The starting design is an antibody Fv modelled against a gammaproteobacterial phage tail assembly chaperone-like domain-containing protein, where it sits across helices and an adjoining loop. Nothing here was measured; structures and binding effects alike are computed predictions.

Target: MLLDDVNESQITLRFSDFSEVRKAREPLLKEADDLINMAGDNDVNTDLFRHYRQELRDITSTYNNPEDVVWPQKPSLPQASA

Starting design: VH: QITLKESGPTLVKPTQTLTLTCTFSGFSLSSYLMNASWIRQPPGKALEWLASILSSDRTVNNPSLKSRLTVTKDTSKNQVVLTMTNMDPVDTATYYCARAIYEGNEPAAFGVWGQGTLVTVSS VL: DIQMTQSPSSLSTSVGDRVTITCRASQGSDDDLAWYQQKPGKAPKLLIYAASSLHSGVASRFSGSGSGTDFTFTISSLQPEDVATYFCQQHYGAQRTFGQGTKLEIK

Co-folded model of the target and the binder:
């Protein structure tokens, strides 16, 4: 894991191998699964969240070098009050 | 059942541009679960991966060939298209398209292949 | 660029024998390695992925092991229909590279 020198509030993580990328991806994939389930449970179209999950699944096939990984932006679910 | 079929010219002259088409059946390319690759095999030699197109339309090319390769997706025809410029006799090979399988949430090896098309590059 | 070196290049053995083929990656590849079977005039068939995971519909006599740089493919008891060329392939990162193949024959 490499740290770019900007200032402490702007530390950027870069990965040294795809093993680290896969570990960092695990919570994002879990969150994506939760978003898909919540969208389905609320009759919200799941395509946007499935696309996000697909981009996460493909992350190690998108980049030749782990240090170049840029994570896809997580889509938001319109939140209904409980 | 997903099936893939390669089509295109079987004879190309040196310097010409090759265009090959992979047609999907049993699966829509408008689905975000689609990724496809082109692989070639010269007679009697190892397989060589050429390029992949992902569900987001992002492409990744073999670095040794990257300036020669373009991969596009035509969802209206359910096709993935390879264009390879400046063909040479050493590019004579069987060209395959293939779809990756997933290991859990990650694309892995090539689980579905077309039958391949032989392209001969000769004067 | 990860190069794959396969050994042996050819092998002749008897029905019922145990077959072992090895593949070495030039760089660490975790367990991101696959094995394919290819018969003359046919497309490759995926047997093993992720070093040891058996692809759906593949006979249980096929197996794989290893991680990092050293990988092994095994046929526990060779059958006549297993005559083919076998390839390893790494799937670490965006690039894909294949071994040169092992031609398996029955003597």
């Amino acid at each position: 894991m490499l740290l770019d020198d900007v200032n402490e509030s702007q530390i950027t993580l870069r990965f040294s191998d795809f093993s680290e990328v896969r570990k960092a991806r695990e919570p994002l994939l879990k969150e994506a699964d939760d978003l898909i389930n919540m969208a389905g449970d609320n009759d919200v179209n799941t395509d946007l969240f499935r696309h996000y999950r697909q981009e996460l699944r493909d992350i190690t096939s998108t980049y030749n070098n782990p240090e170049d990984v840029v994570w896809p932006q997580k889509p938001s679910l319109p939140q209904a009050s409980a | 059942q997903i099936t893939l079929k390669e089509s295109g010219p079987t004879l190309v002259k040196p310097t010409q541009t090759l265009t090959l088409t992979c047609t999907f059946s049993g699966f829509s390319l408008s689905s975000y679960l689609m990724n496809a690759s082109w692989i070639r095999q010269p007679p009697g030699k190892a397989l060589e991966w050429l390029a992949s197109i992902l569900s987001s339309d992002r492409t990744v090319n073999n670095p040794s060939l990257k300036s020669r390769l373009t991969v596009t997706k035509d969802t209206s025809k359910n096709q993935v298209v390879l264009t390879m410029t400046n063909m040479d006799p050493v590019d004579t090979a069987t060209y395959y398209c293939a779809r990756a399988i997933y290991e859990g949430n990650e694309p892995a090896a090539f689980g579905v292949w077309g039958q391949g098309t032989l392209v001969t590059v000769s004067s | 660029d990860i190069q794959m070196t396969q050994s042996p290049s050819s092998l002749s053995t008897s029905v019922g024998d145990r077959v072992t083929i090895t593949c070495r990656a030039s760089q660490g590849s975790d367990d991101d390695l696959a094995w394919y079977q290819q018969k003359p005039g046919k497309a490759p068939k995926l047997l093993i992925y992720a070093a040891s995971s058996l692809h759906s519909g593949v006979a249980s006599r096929f197996s794989g092991s290893g991680s990092g740089t050293d990988f092994t493919f095994t046929i526990s008891s060779l059958q006549p229909e297993d005559v083919a060329t076998y390839f390893c392939q790494q799937h670490y990162g965006a690039q894909r590279t294949f071994g040169q193949g092992t031609k398996l024959e029955i003597k």

Antibody residues carry H: (heavy) or L: (light) and are numbered sequentially along each chain. Target residues have no prefix.

In CDR-H2, H:L54 rests against D58, S61 and T62. In CDR-H3, H:E106 forms salt bridges with R22 and R25, while L:D30 and L:D32 of CDR-L1 also pair with R22. CDR-L3 covers F18 and follows the T60–N64 loop. Each mutant is compared with the working design, the best so far.

Is binding up, down or flat after H:N105→D with L:G93→Y? Flat, by prediction. In CDR-H3, the aspartate gives up asparagine's hydrogen bond to R57, while in CDR-L3 the tyrosine settles against F18, which glycine only grazed. The effects may cancel or both be small. Neither edit is kept.

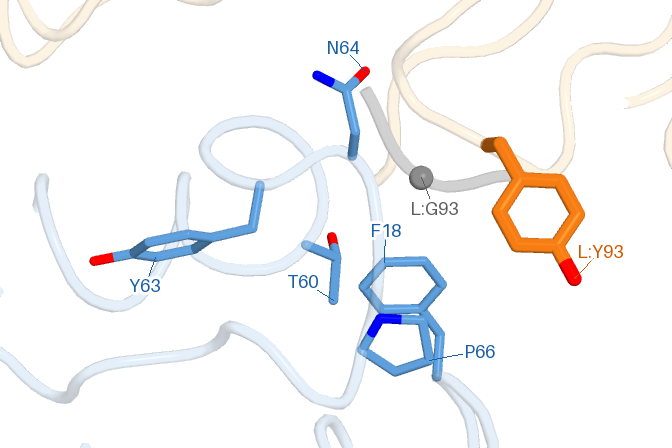
L:G93→Y is shown with the old residue in gray, the new in orange, and target residues F18, T60, Y63, N64 and P66 in blue. These views use one predicted model apiece and draw its polar contacts as dashes; only those that persist from model to model count as bonds in the text.

Would dropping H:L54→F from the panel mean missing a better binder? Yes, it is predicted to bind far better. Phenylalanine touches the same D58, S61 and T62 as leucine, so its broad ring probably fills this helix–loop junction more completely. Nearby, H:R58 and H:N61 gain hydrogen bonds to the loop, though CDR-L3 loses some of its own. The edit joins the working design.

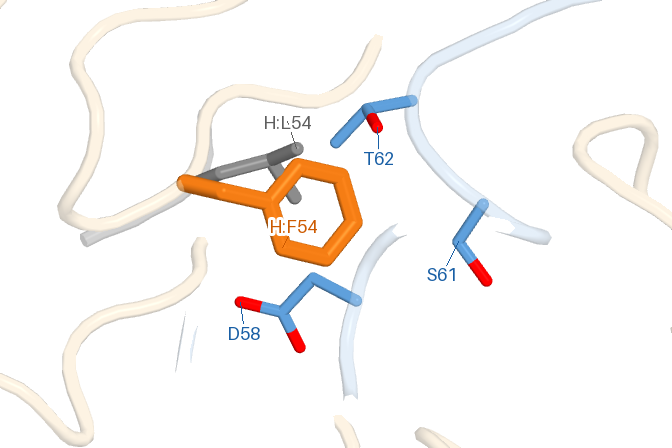
H:L54→F is shown beside D58, S61 and T62.

Does the mutant with H:N105→Y and L:A94→N bind better or worse than the working design? Worse; predicted binding drops sharply. Tyrosine retains the contacts with L29 and R57. In CDR-L3, alanine lay against S61 and bonded backbone to backbone with T60, whereas asparagine bonds to Y63 and lies along T62–N64. That shift may be costly, but either edit could be responsible. Both are discarded.

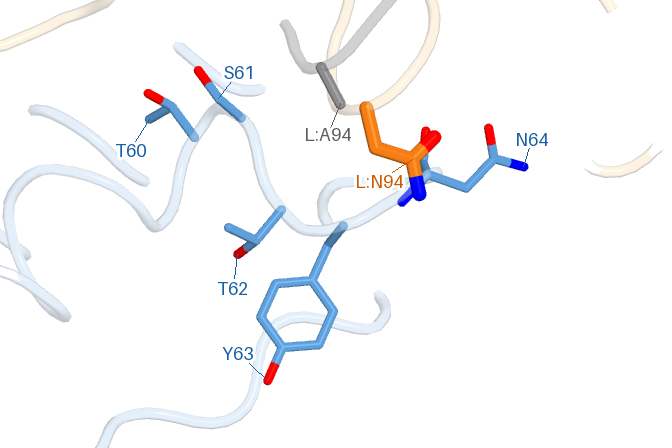
L:A94→N is shown along the T60–N64 loop.

If the binder carried H:Y32→D and L:A94→I, would binding get stronger? No, it is expected to weaken greatly. In CDR-H1, aspartate trades the ring's packing against R50, H51 and Q54 for a salt bridge with R53. Isoleucine shifts along the loop just as asparagine did, suggesting that alanine's spot has little spare room, although its share of the loss is unknown. Neither edit stays.

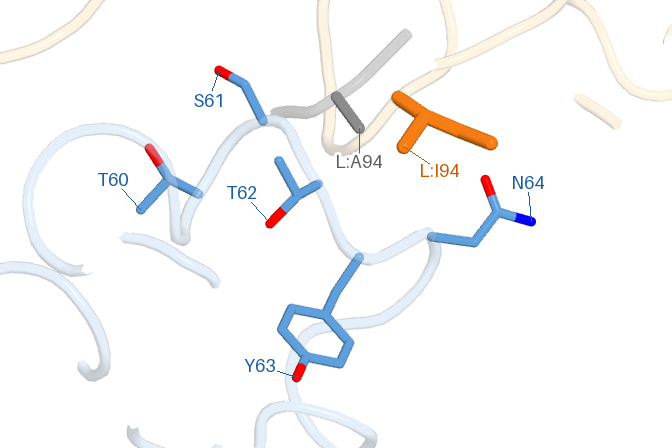
L:A94→I is shown along the T60–N64 loop.

Is binding up, down or flat after H:L33→D with H:V60→P? Up, in the model. H:33, in CDR-H1, only brushes Q54 and R57 either way. Proline rests on T62 where valine had been touching N64, and may stiffen CDR-H2. H:Y32 also gains a hydrogen bond to D47. The credit cannot be divided, and both edits carry forward.

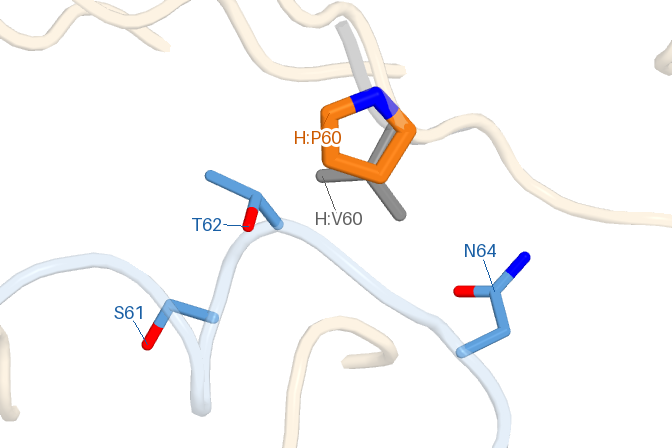
H:V60→P is shown near S61, T62 and N64.

Would skipping H:Y32→S with H:D33→Q mean missing a better binder? No, predicted binding declines. Serine keeps contact with H51 but loses tyrosine's hold on D47 and R50, while glutamine remains at the fringe, near Q54. The missing ring is a plausible cause. The pair is set aside.

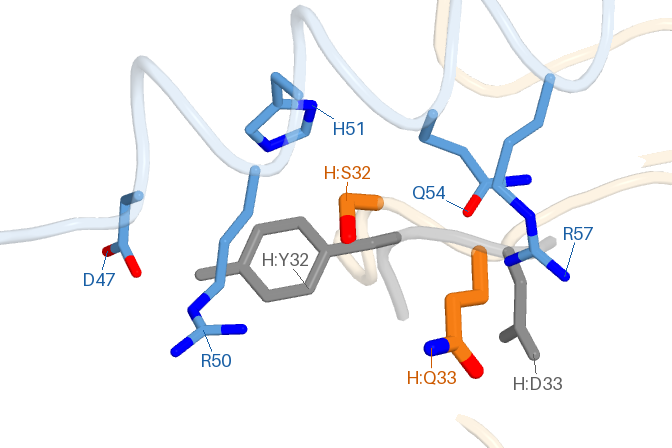
H:Y32→S and H:D33→Q are shown with D47, R50, H51, Q54 and R57.

Is the mutant with H:Y32→H and H:N61→H a stronger or weaker binder than the working design? Neither; predicted binding is about the same. Histidine reproduces tyrosine's hydrogen bond to D47 and its packing against D47, R50 and H51, as another polar ring might. H:61 bonds to N64 through its backbone, and that bond survives the swap. The working design stands.

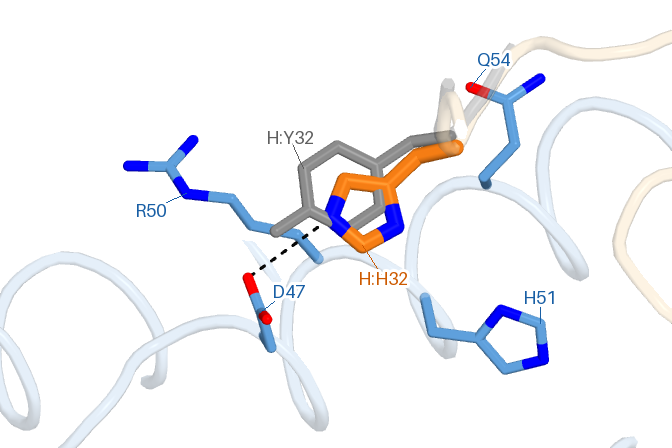
H:Y32→H is shown with D47, R50, H51 and Q54.

If the binder carried H:D33→Q alone, would binding get stronger? No, computed binding stays about level, so aspartate remains. Both side chains merely skim Q54 and R57, which points to H:Y32→S as the cause of the earlier decline. Here H:Y32 loses its D47 contacts without evident cost, so its remaining packing may matter more than that hydrogen bond.

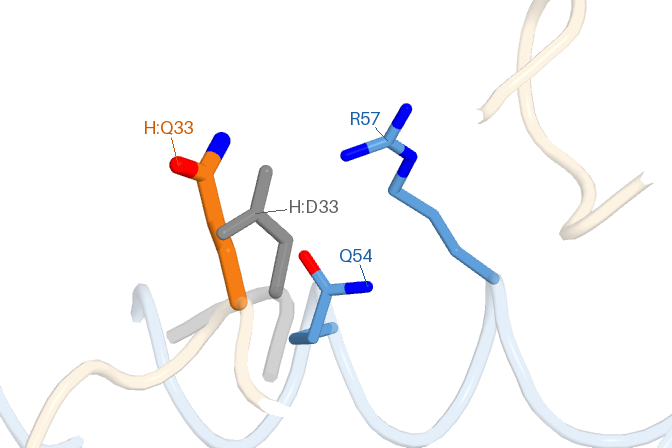
H:D33→Q is shown near Q54 and R57.

Is binding up, down or flat after H:R58→K with L:D32→K? Up, by prediction. H:K58 preserves the salt bridge with E55 and the contact with T62, and leans on Y63 where arginine made a hydrogen bond. L:K32 lies against R22, replacing a salt bridge with neighbouring positive charges, and L:D30 loses its bridge too. Although the L:Y92 backbone gains a bond to R22, the contacts do not readily explain the improvement. Both edits are adopted.

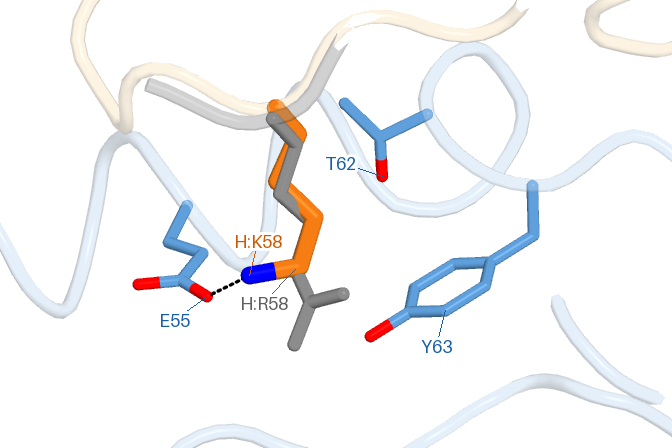
H:R58→K is shown with E55, T62 and Y63.

Would leaving out H:F54→Y with H:S55→D mean missing a better binder? No, it is predicted to bind about equally. Tyrosine covers the same D58, S61 and T62, consistent with either ring suiting this site. Aspartate adds a hydrogen bond to H51 and sits closer to Q54 than serine did, for no net benefit. Neither is retained.

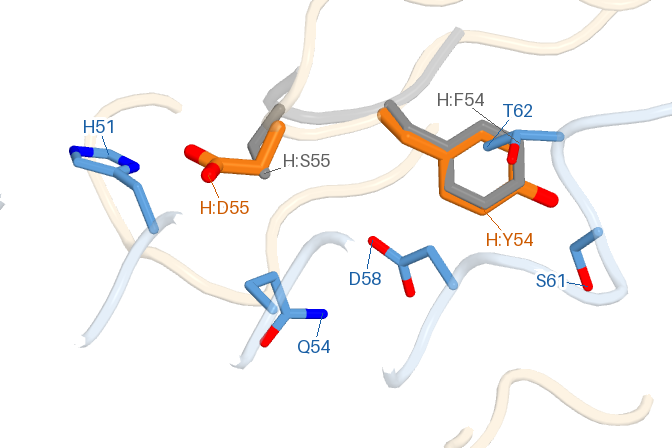
H:F54→Y and H:S55→D are shown with H51, Q54, D58, S61 and T62.

Does the H:P60→Y mutant bind better or worse than the working design? Worse; modelled binding drops. Tyrosine leaves proline's place on T62 and hydrogen-bonds to N64, while the H:N61 bond to N64 and the H:K58 contact with Y63 disappear. The bulkier residue probably disturbs how CDR-H2 meets the loop. Proline stays.

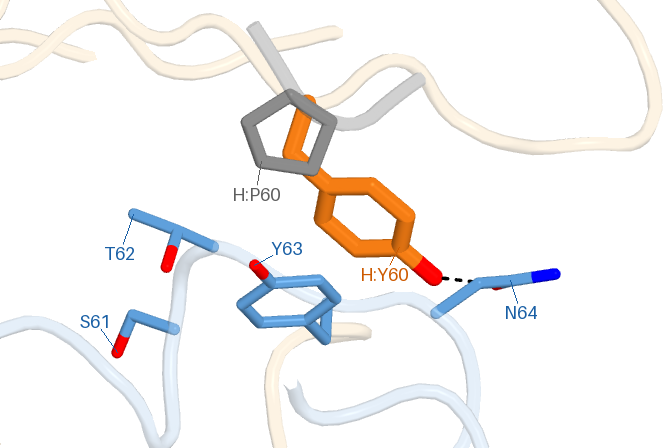
H:P60→Y is shown beside S61, T62, Y63 and N64.

If the binder carried H:G104→I, would binding get stronger? No, little change is predicted. This CDR-H3 position bonds to R57 through its backbone with either residue, and the added side chain finds no partner on the target. Glycine is retained.

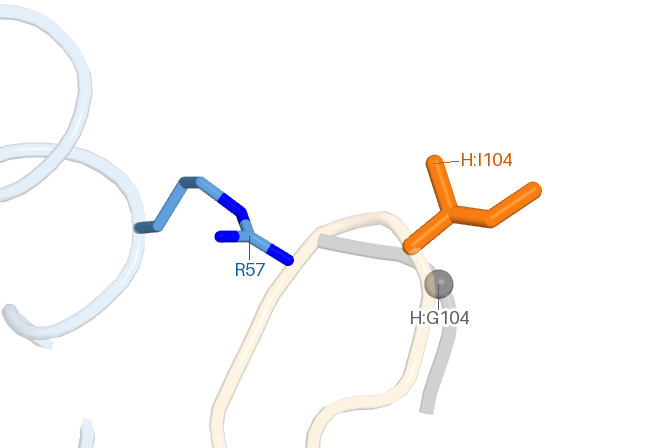
H:G104→I is shown beside R57.

Is binding up, down or flat after H:S56→N with H:N105→G? Flat, in the model. In CDR-H2, asparagine adds a hydrogen bond to E55, which serine simply touched, but H:K58 loses its salt bridge there. Glycine gives up the contact with L29 and a hydrogen bond to R53. Gains and losses may balance, and neither edit is kept.

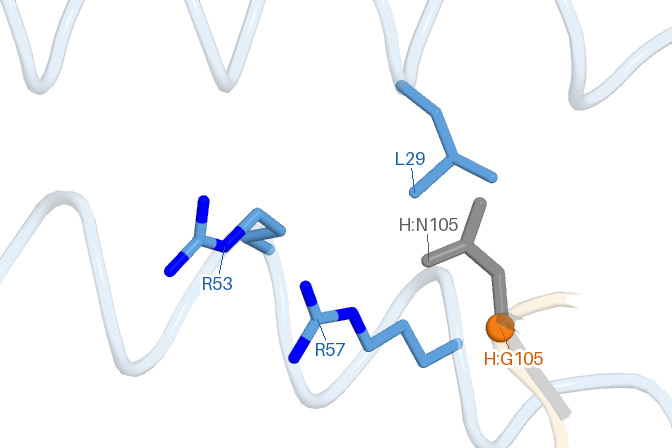
H:N105→G is shown with L29, R53 and R57.

Would dropping L:S53→T mean missing a better binder? No, expected binding is about the same. Neither serine nor threonine makes lasting contact with the target from this CDR-L2 position, so the working design is unchanged.

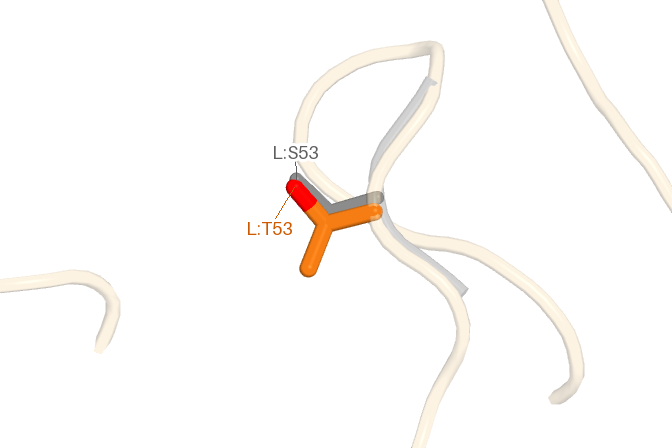
L:S53→T is shown with no target residue close enough to draw.

Does the H:P107→L mutant bind better or worse than the working design? Neither, by prediction. Leucine loosens proline's contact with D58 and S61, but its CDR-H3 neighbours may compensate, as H:Y102 settles against D58 and H:N105 bonds to R57. The edit is not carried forward.

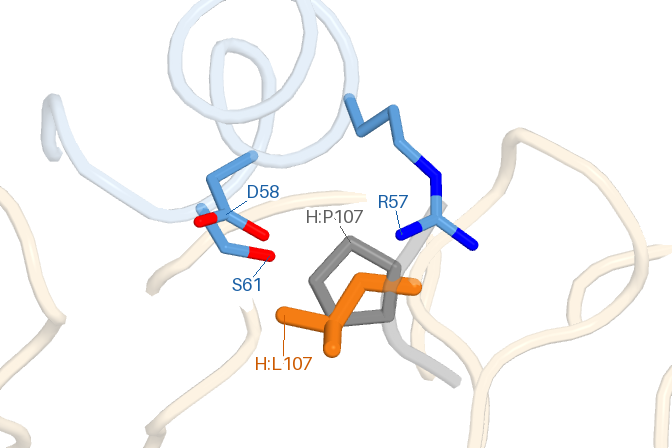
H:P107→L is shown with R57, D58 and S61.

If the binder carried H:N105→G and L:K32→M, would binding get stronger? No, computed binding holds roughly steady. Glycine again lets go of L29 and R53. Methionine removes both the like charge and the packing at R22, and L:D30 regains its salt bridge there. These changes may offset one another, and neither edit is adopted.

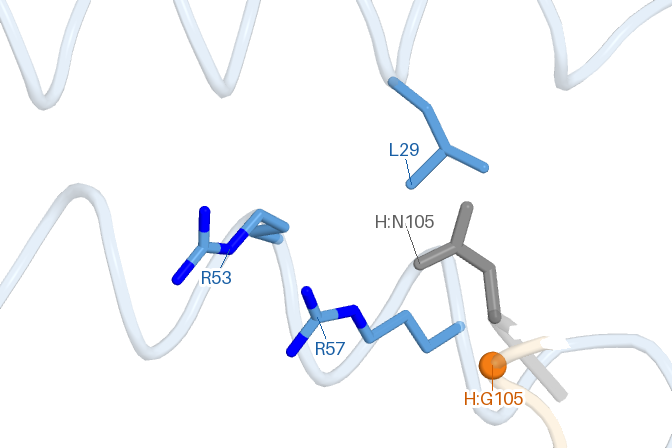
H:N105→G is shown near L29, R53 and R57.

The best design overall carries H:L33→D, H:L54→F, H:R58→K, H:V60→P and L:D32→K. It is predicted to bind far better than the start, with a confidently modelled interface.

Final design: VH: QITLKESGPTLVKPTQTLTLTCTFSGFSLSSYDMNASWIRQPPGKALEWLASIFSSDKTPNNPSLKSRLTVTKDTSKNQVVLTMTNMDPVDTATYYCARAIYEGNEPAAFGVWGQGTLVTVSS VL: DIQMTQSPSSLSTSVGDRVTITCRASQGSDDKLAWYQQKPGKAPKLLIYAASSLHSGVASRFSGSGSGTDFTFTISSLQPEDVATYFCQQHYGAQRTFGQGTKLEIK

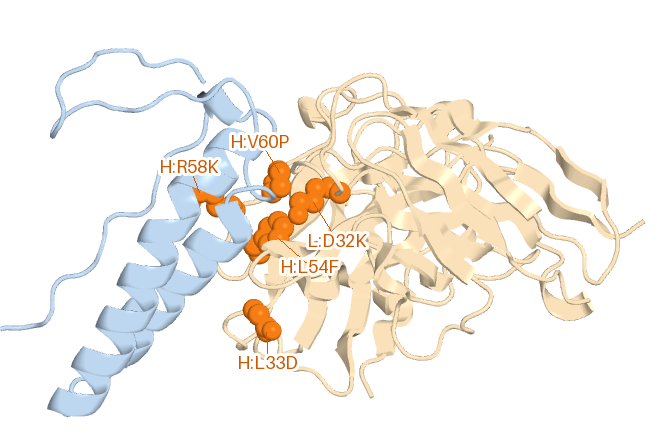
The whole final complex is shown with the target in pale blue, the binder in pale orange and side chains that differ from the start as orange spheres.

Against this target, the predictions most clearly favor an aromatic ring at H:54, phenylalanine or apparently tyrosine, over D58, S61 and T62. They also favor a polar ring at H:32 against R50 and H51, and a compact proline at H:60 on T62. Lysines at H:58 and L:32 are supported only as a pair. The modelled interface further rests on acidic H:E106 at R22 and R25, aromatic H:Y102 at Q54, R57 and D58, and L:Y92 on F18, though none of these was varied.

The predictions argue against tyrosine at H:60 and, from paired edits, against removing the ring at H:32 or enlarging the alanine at L:94. The substitutions tried at H:104, H:107 and L:53 make little predicted difference, and an extra hydrogen bond is no guarantee of a better design.